The starting design was a 68-residue minibinder with three helices, set against the N-terminal helix and nearby loops of a dual specificity protein phosphatase from Caldiarchaeum subterraneum.

Target sequence: MPGLLRKIQGLFTTAPPNYSAFNDRISASGLPSRRKHINFLRNQGISAIISLTEEPLPNSIIDGTNTKYFHFPLDDHMPADPRKIAEIVKTLEKLLADGEKVLVHCLAGIGRTGMVLTAYVMASEKIGWRQALDKVRKIRPGSVEPGQEKTLIEFERLIKLGSL

Starting binder sequence: SDPMDDYTDEEYKALLRIVAKVEKHGPQSLTADERRLLQRFIDDLKLMGKKGYGMHAIIYDEIMRLLQ

Here is the predicted structure of the unmutated complex.
């Protein structure tokens, strides 16, 4: 979690904190906290947002920006229900199939965002959780916080059992 | 509109110095002008936090803990 001074700096930047492209169709970041952050995302071609914070983005930030918005709250710093992760991944896959360019974000853009990106790689490339996490971490170092691997391990197990 | 847009670059840089000064030396270290600028920022953060702006609320809470 960034310190207080970094949080203050983030209120005054153009891009959301910790923003980067993950691939040509998916980007990731921490919390877009201002309308100007959404404007930046639109300028990058982002047309849909998957939001993982406990509270949704305020309407004043997102309304009128012509950006599709999907809120899937996940608890900060915690493992998540792998069935909820599967729901998020299916939504991401549908948005991509529909031609959208998608941002996935949480508060810091590290833990919860990392879990979703890793699960997406597992599903799309049909590889195990560790191989997928290694790929995600090459692009976004530090993705997935300690303990959150439990979600990815469970997600992999459920895929193998045909339970998702 | 967004009150963060009303801060000049000088005020923004001063806010960073003011918060760092409070972290290191406590709020009694601030001049009257520094206190007025910090209070304006606190008021703006509180207002935005009440409107559901999560990061503003987080920053507000952290500054208020520093001032205790």
């Amino acid at each position: 979690m960034p310190g207080l001074l970094r949080k203050i700096q983030g209120l005054f930047t153009t891009a959301p904190p910790n923003y980067s492209a993950f691939n040509d169709r998916i980007s990731a970041s921490g919390l877009p906290s201002r309308r100007k952050h959404i404007n930046f995302l639109r300028n990058q071609g982002i047309s849909a947002i998957i939001s993982l914070t406990e509270e949704p983005l305020p309407n004043s930030i997102i309304d009128g920006t012509n950006t599709k918005y999907f809120h899937f709250p996940l608890d900060d710093h915690m493992p998540a229900d792998p069935r909820k992760i599967a729901e998020i991944v299916k939504t991401l896959e549908k948005l991509l199939a529909d031609g959208e360019k998608v941002l996935v974000h949480c508060l810091a853009g590290i833990g919860r965002t990392g879990m979703v990106l890793t699960a997406y790689v597992m599903a799309s490339e049909k590889i195990g959780w560790r191989q997928a996490l290694d790929k995600v971490r090459k692009i976004r170092p530090g993705s997935v916080e300690p303990g959150q691997e439990k979600t990815l391990i469970e997600f992999e197990r459920l895929i193998k059992l045909g339970s998702l | 509109s967004d009150p963060m847009d009303d801060y000049t670059d000088e005020e923004y840089k001063a806010l960073l110095r003011i918060v760092a000064k409070v972290e290191k030396h406590g709020p009694q270290s601030l001049t009257a002008d520094e206190r007025r600028l910090l209070q304006r920022f606190i008021d703006d953060l509180k207002l935005m936090g009440k409107k559901g702006y999560g990061m503003h609320a987080i920053i507000y809470d952290e500054i208020m803990r520093l001032l205790q």

All structures and outcomes were computed rather than measured, so every statement about binding is a prediction.

The target helix presented a hydrophobic surface made of L4, L5, I8, L11 and F12. The binder covered it with M4 and Y7 from its opening loop, Y12, L16 and V19 from helix 1, F41 from helix 2, and much of helix 3. Binder D2 and D5 formed salt bridges with target R34, and binder E62 formed another with target K7. Binder Y53 reached a separate patch around target P58.

The first candidate combined V22L in helix 1 with R65E in helix 3, and predicted binding was stronger. Neither position made steady contact with the target before or after. Binder I59 gained a contact with target L4, but the cause of the improvement was unclear, and neither mutation could be credited alone. Both were kept in the template, the best design so far, on which each new candidate was built.

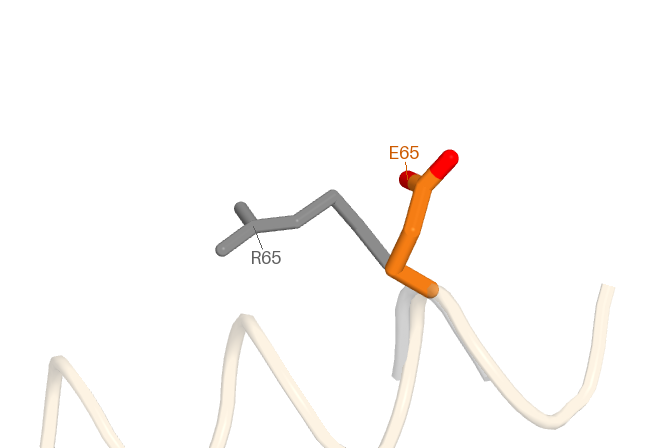
Binder R65E, with no target residue near enough to draw; close-ups show the old side chain in gray, the new one in orange and any target residues in blue. The close-ups each come from a single predicted structure, whose polar contacts are dashed; some don't hold up in repeat predictions, and the text doesn't count them.

D5Y, in the opening loop, made the modelled interaction much weaker. The tyrosine hydrogen-bonded to target R34 and lay against target R34, R35 and K36, but the aspartate's salt bridge was gone, as was the one from binder D2. This basic stretch probably suited a negative charge better than a neutral ring.

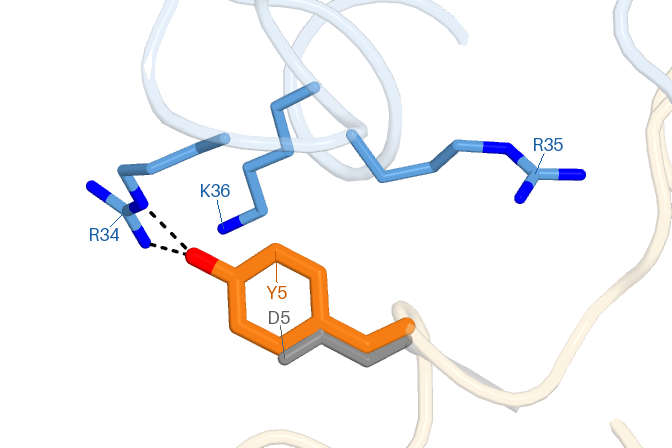
Binder D5Y beside target R34, R35 and K36, with the old binder laid onto the new pose.

With M4Y in the same loop and G49A in helix 2, predicted binding was far weaker. The methionine had touched target F12 and R34, whereas the tyrosine touched target L11 and F12. Position 49 had no steady contact in either form. Binder Y53 also lost its hold on target P58 and S60, suggesting a wider shift that either mutation might have caused.

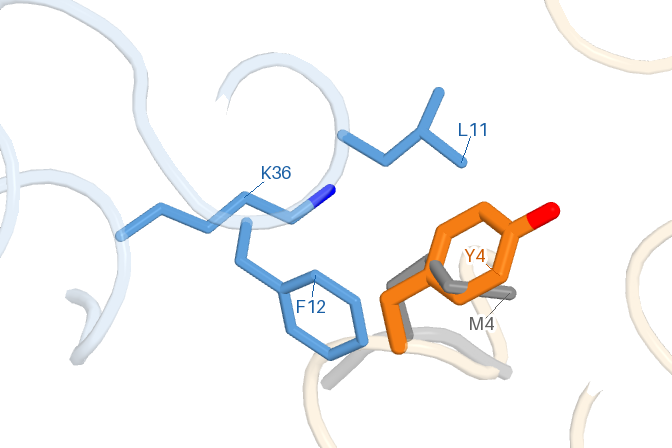
Binder M4Y with target L11, F12 and K36, the old binder superimposed on the new pose.

I58A, in helix 3, weakened the modelled interaction. The isoleucine had rested against target K7 and L107, and alanine kept neither contact. A methyl group was apparently too short to span the gap.

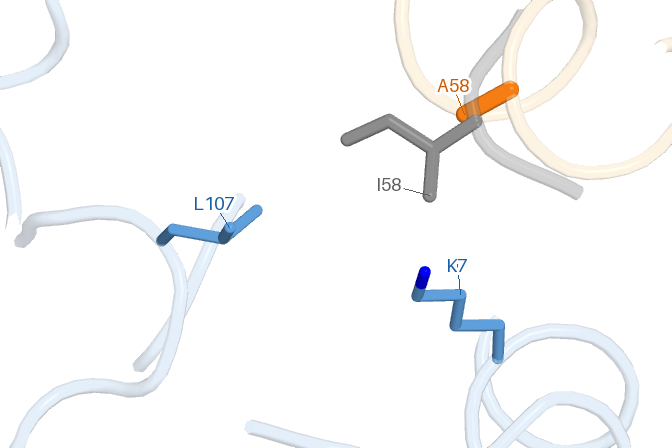
Binder I58A near target K7 and L107.

The next candidate carried F41E in helix 2, and its predicted binding was much weaker. The phenylalanine had lain against target I8 and F12, while glutamate reached only the latter. Replacing an aromatic ring with a carboxylate probably cost both packing and hydration, since this nonpolar surface offered the charge no partner.

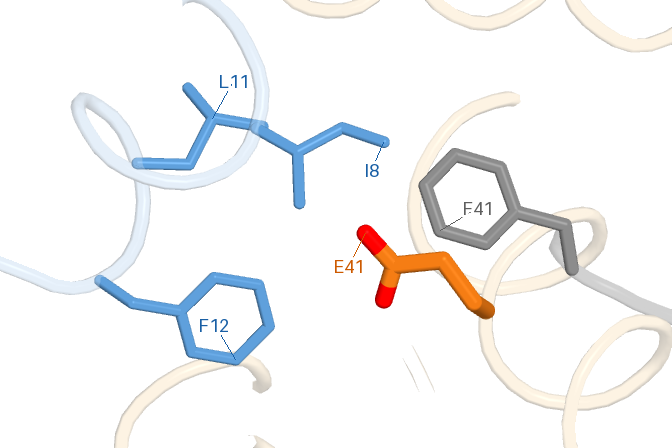
Binder F41E with target I8, L11 and F12.

Pairing I59T with E62R in helix 3 left the modelled interaction far weaker. Binder I59 had contacted target L4, K7, I8 and L11, of which the smaller, polar threonine retained only L11. At position 62, the salt bridge to target K7 gave way to two positive charges close together. Lost packing and repulsion were both plausible causes, but their shares could not be separated.

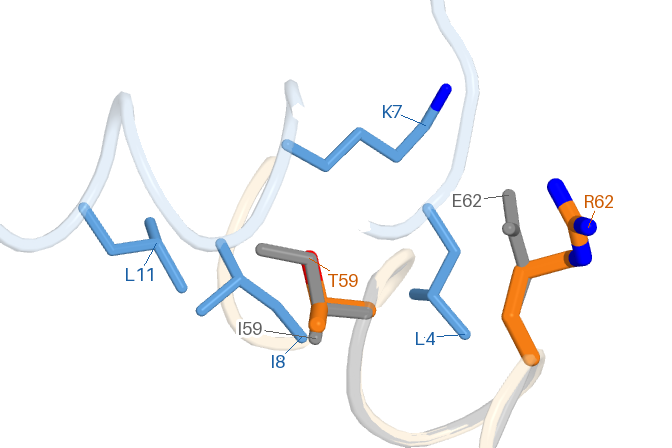
Binder I59T and E62R facing target L4, K7, I8 and L11, with the old binder laid onto the new pose.

I63A, also in helix 3, gave stronger predicted binding. The isoleucine had pressed against target L4, which the alanine only grazed. Reduced contact did not explain the gain, although a smaller side chain may have let the neighbouring residues settle more comfortably. The mutation joined V22L and R65E in the template.

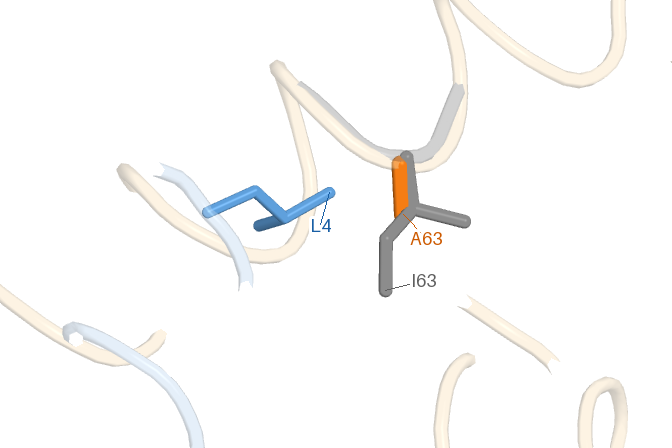
Binder I63A next to target L4.

When M4Y was made alone, the modelled interaction became much weaker. This time the tyrosine kept the methionine's contacts with target F12 and R34 and added target L11. However, binder H56 lost its contact with that leucine, and binder E62 lost its packing against target K7. The rigid ring may have disturbed a fit that flexible methionine allowed.

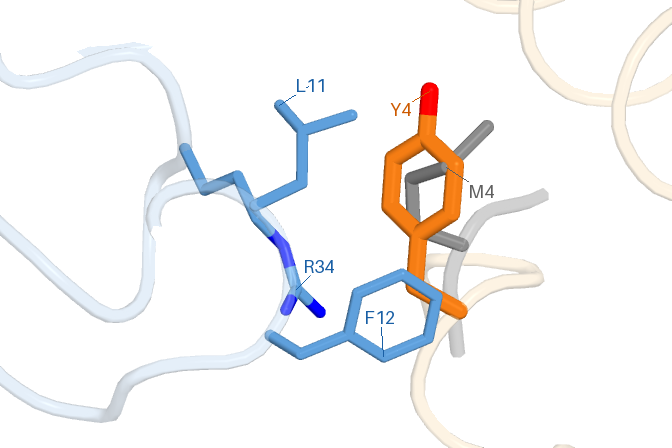
Binder M4Y among target L11, F12 and R34.

Predicted binding was weaker with Y7W in the opening loop. Both rings lay against target F12, so the larger one found no new partner. Elsewhere, binder F41 gained target L11 and binder E62 lost target L4, an exchange that gave no clear explanation.

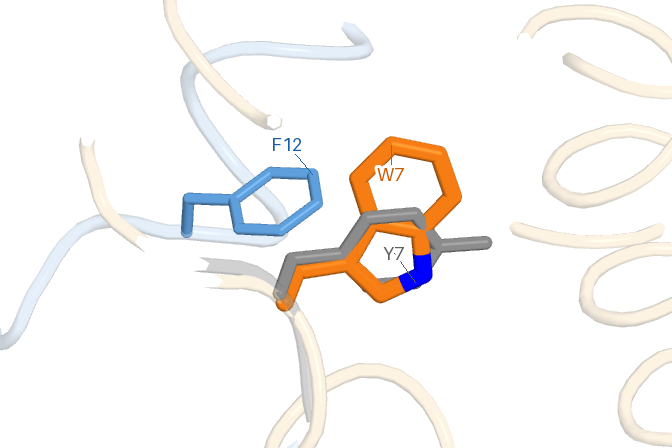
Binder Y7W beside target F12.

Y53A, in the loop before helix 3, greatly weakened the modelled interaction. The tyrosine had nestled against target P58 and I61 and hydrogen-bonded to target S60. Alanine held none of these, and binder I58 also lost target L107. With its broad ring and polar hydroxyl, tyrosine seemed well suited to anchoring this patch.

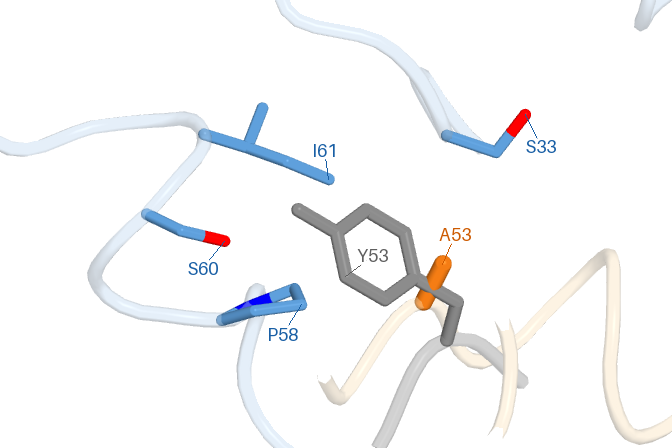
Binder Y53A with target S33, P58, S60 and I61.

A candidate bearing Y53D and I58L had far weaker predicted binding. Aspartate, like alanine, lost all the tyrosine's steady contacts, while the leucine kept target K7 but not L107. The Y53A result suggested that losing the ring could have been enough, though the leucine may have contributed.

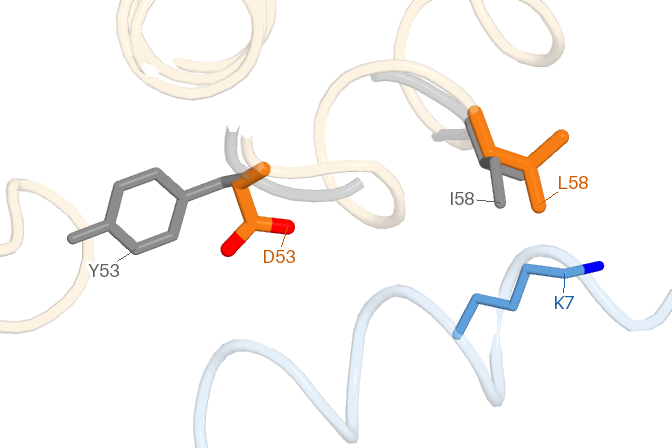
Binder Y53D and I58L with target K7, the old binder superimposed on the new pose.

Combining D5E with I58L also made the modelled interaction much weaker. Glutamate preserved the salt bridge to target R34, but binder D2 and M4 no longer packed against that arginine. Leucine again missed target L107, and binder Y53 lost target P58. Both mutations conserved chemical character, so side-chain length or branching probably mattered at one or both sites.

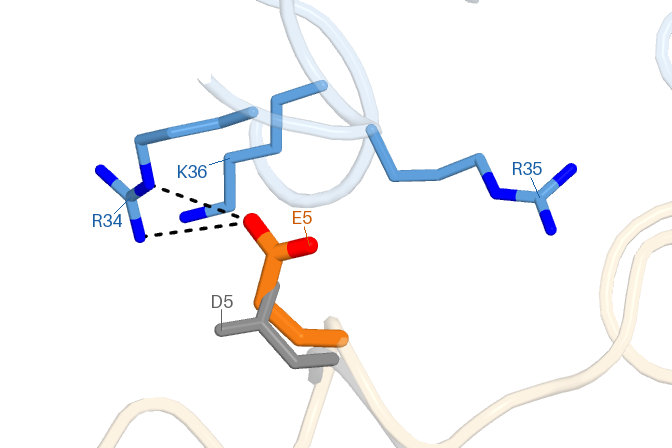
Binder D5E near target R34, R35 and K36, with the old binder laid onto the new pose.

L45N in helix 2, together with D61N in helix 3, weakened predicted binding. Position 45 only brushed target L11 as either residue, and position 61 had no steady partner on the target. Direct contacts therefore explained little, although a polar replacement for leucine might have loosened the binder's own packing.

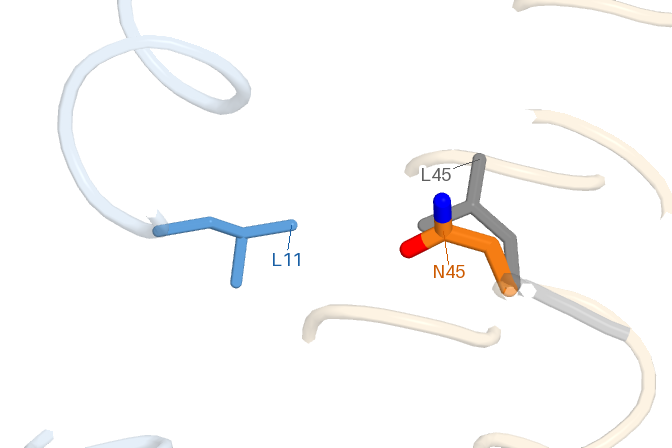
Binder L45N near target L11.

D61N alone left the modelled interaction essentially unchanged. Neither aspartate nor asparagine engaged the target steadily, and the result pointed to L45N as the likely cause of the preceding loss. The template retained D61.

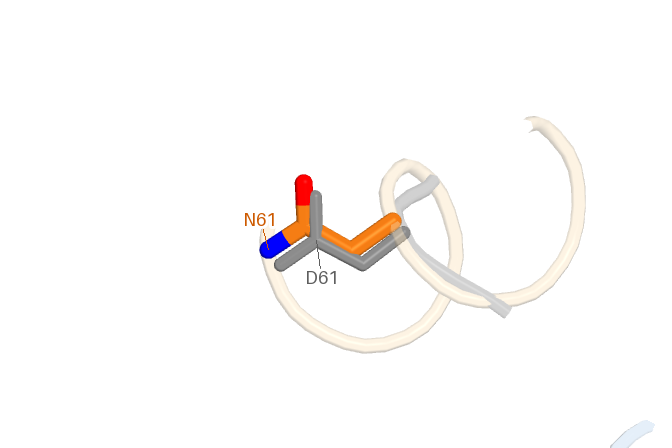
Binder D61N, with no target residue close enough to draw.

With H56Q in helix 3, predicted binding stayed about the same. The histidine had touched target L11 and S33. Glutamine kept the first contact and hydrogen-bonded to the backbone of target S33, apparently an even trade. The mutation was not carried forward.

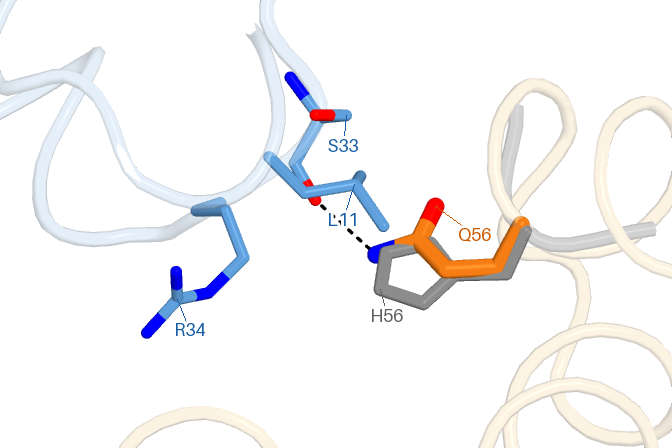
Binder H56Q with target L11, S33 and R34.

G54Q, at the start of helix 3, strengthened the modelled interaction. Glycine had made no steady contact, whereas glutamine lay against target E55 and hydrogen-bonded to the backbone of target E55 and P56. Its long, amide-tipped side chain probably helped by extending the interface beside binder Y53. This mutation was kept.

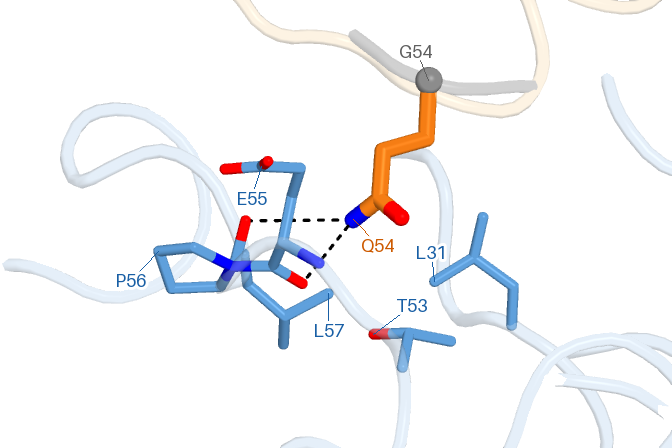
Binder G54Q with target L31, T53, E55, P56 and L57.

The best design overall carried V22L, G54Q, I63A and R65E. Its predicted binding was much stronger than that of the starting design, and its interface was modelled with confidence.

Final binder sequence: SDPMDDYTDEEYKALLRIVAKLEKHGPQSLTADERRLLQRFIDDLKLMGKKGYQMHAIIYDEAMELLQ

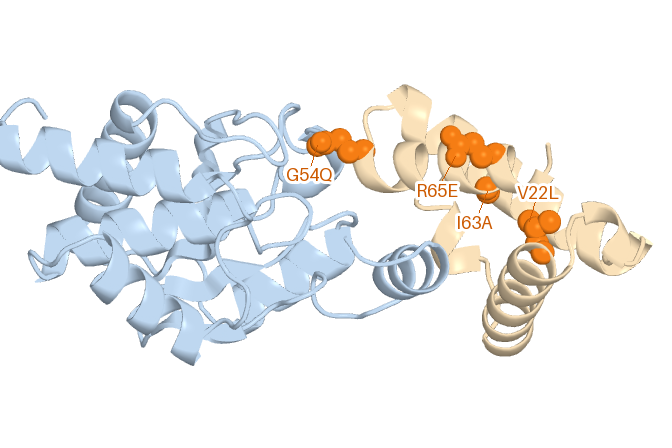
The whole final complex, with the target in pale blue, the binder in pale orange and side chains that differ from the start as orange spheres.

Against this target, the predictions favored hydrophobic cover for the N-terminal helix, with aromatic F41 and branched I58 and I59 on the binder, and M4 and Y7 rather than the bulkier replacements tried. Around this core they favored acidic binder residues facing basic ones: D2 and D5 at target R34, and E62 at target K7, although positions 59 and 62 were changed only together and position 2 not at all. The stretch from target E55 to I61 was best served by binder Y53 and Q54, which combined packing with hydrogen bonds. Binder position 63 did better with a small side chain, and position 56 accepted histidine or glutamine. The predictions argued against putting charge on the hydrophobic surface, facing target K7 with a positive residue, trimming binder Y53 or I58, and assuming that a chemically similar side chain would fit equally well.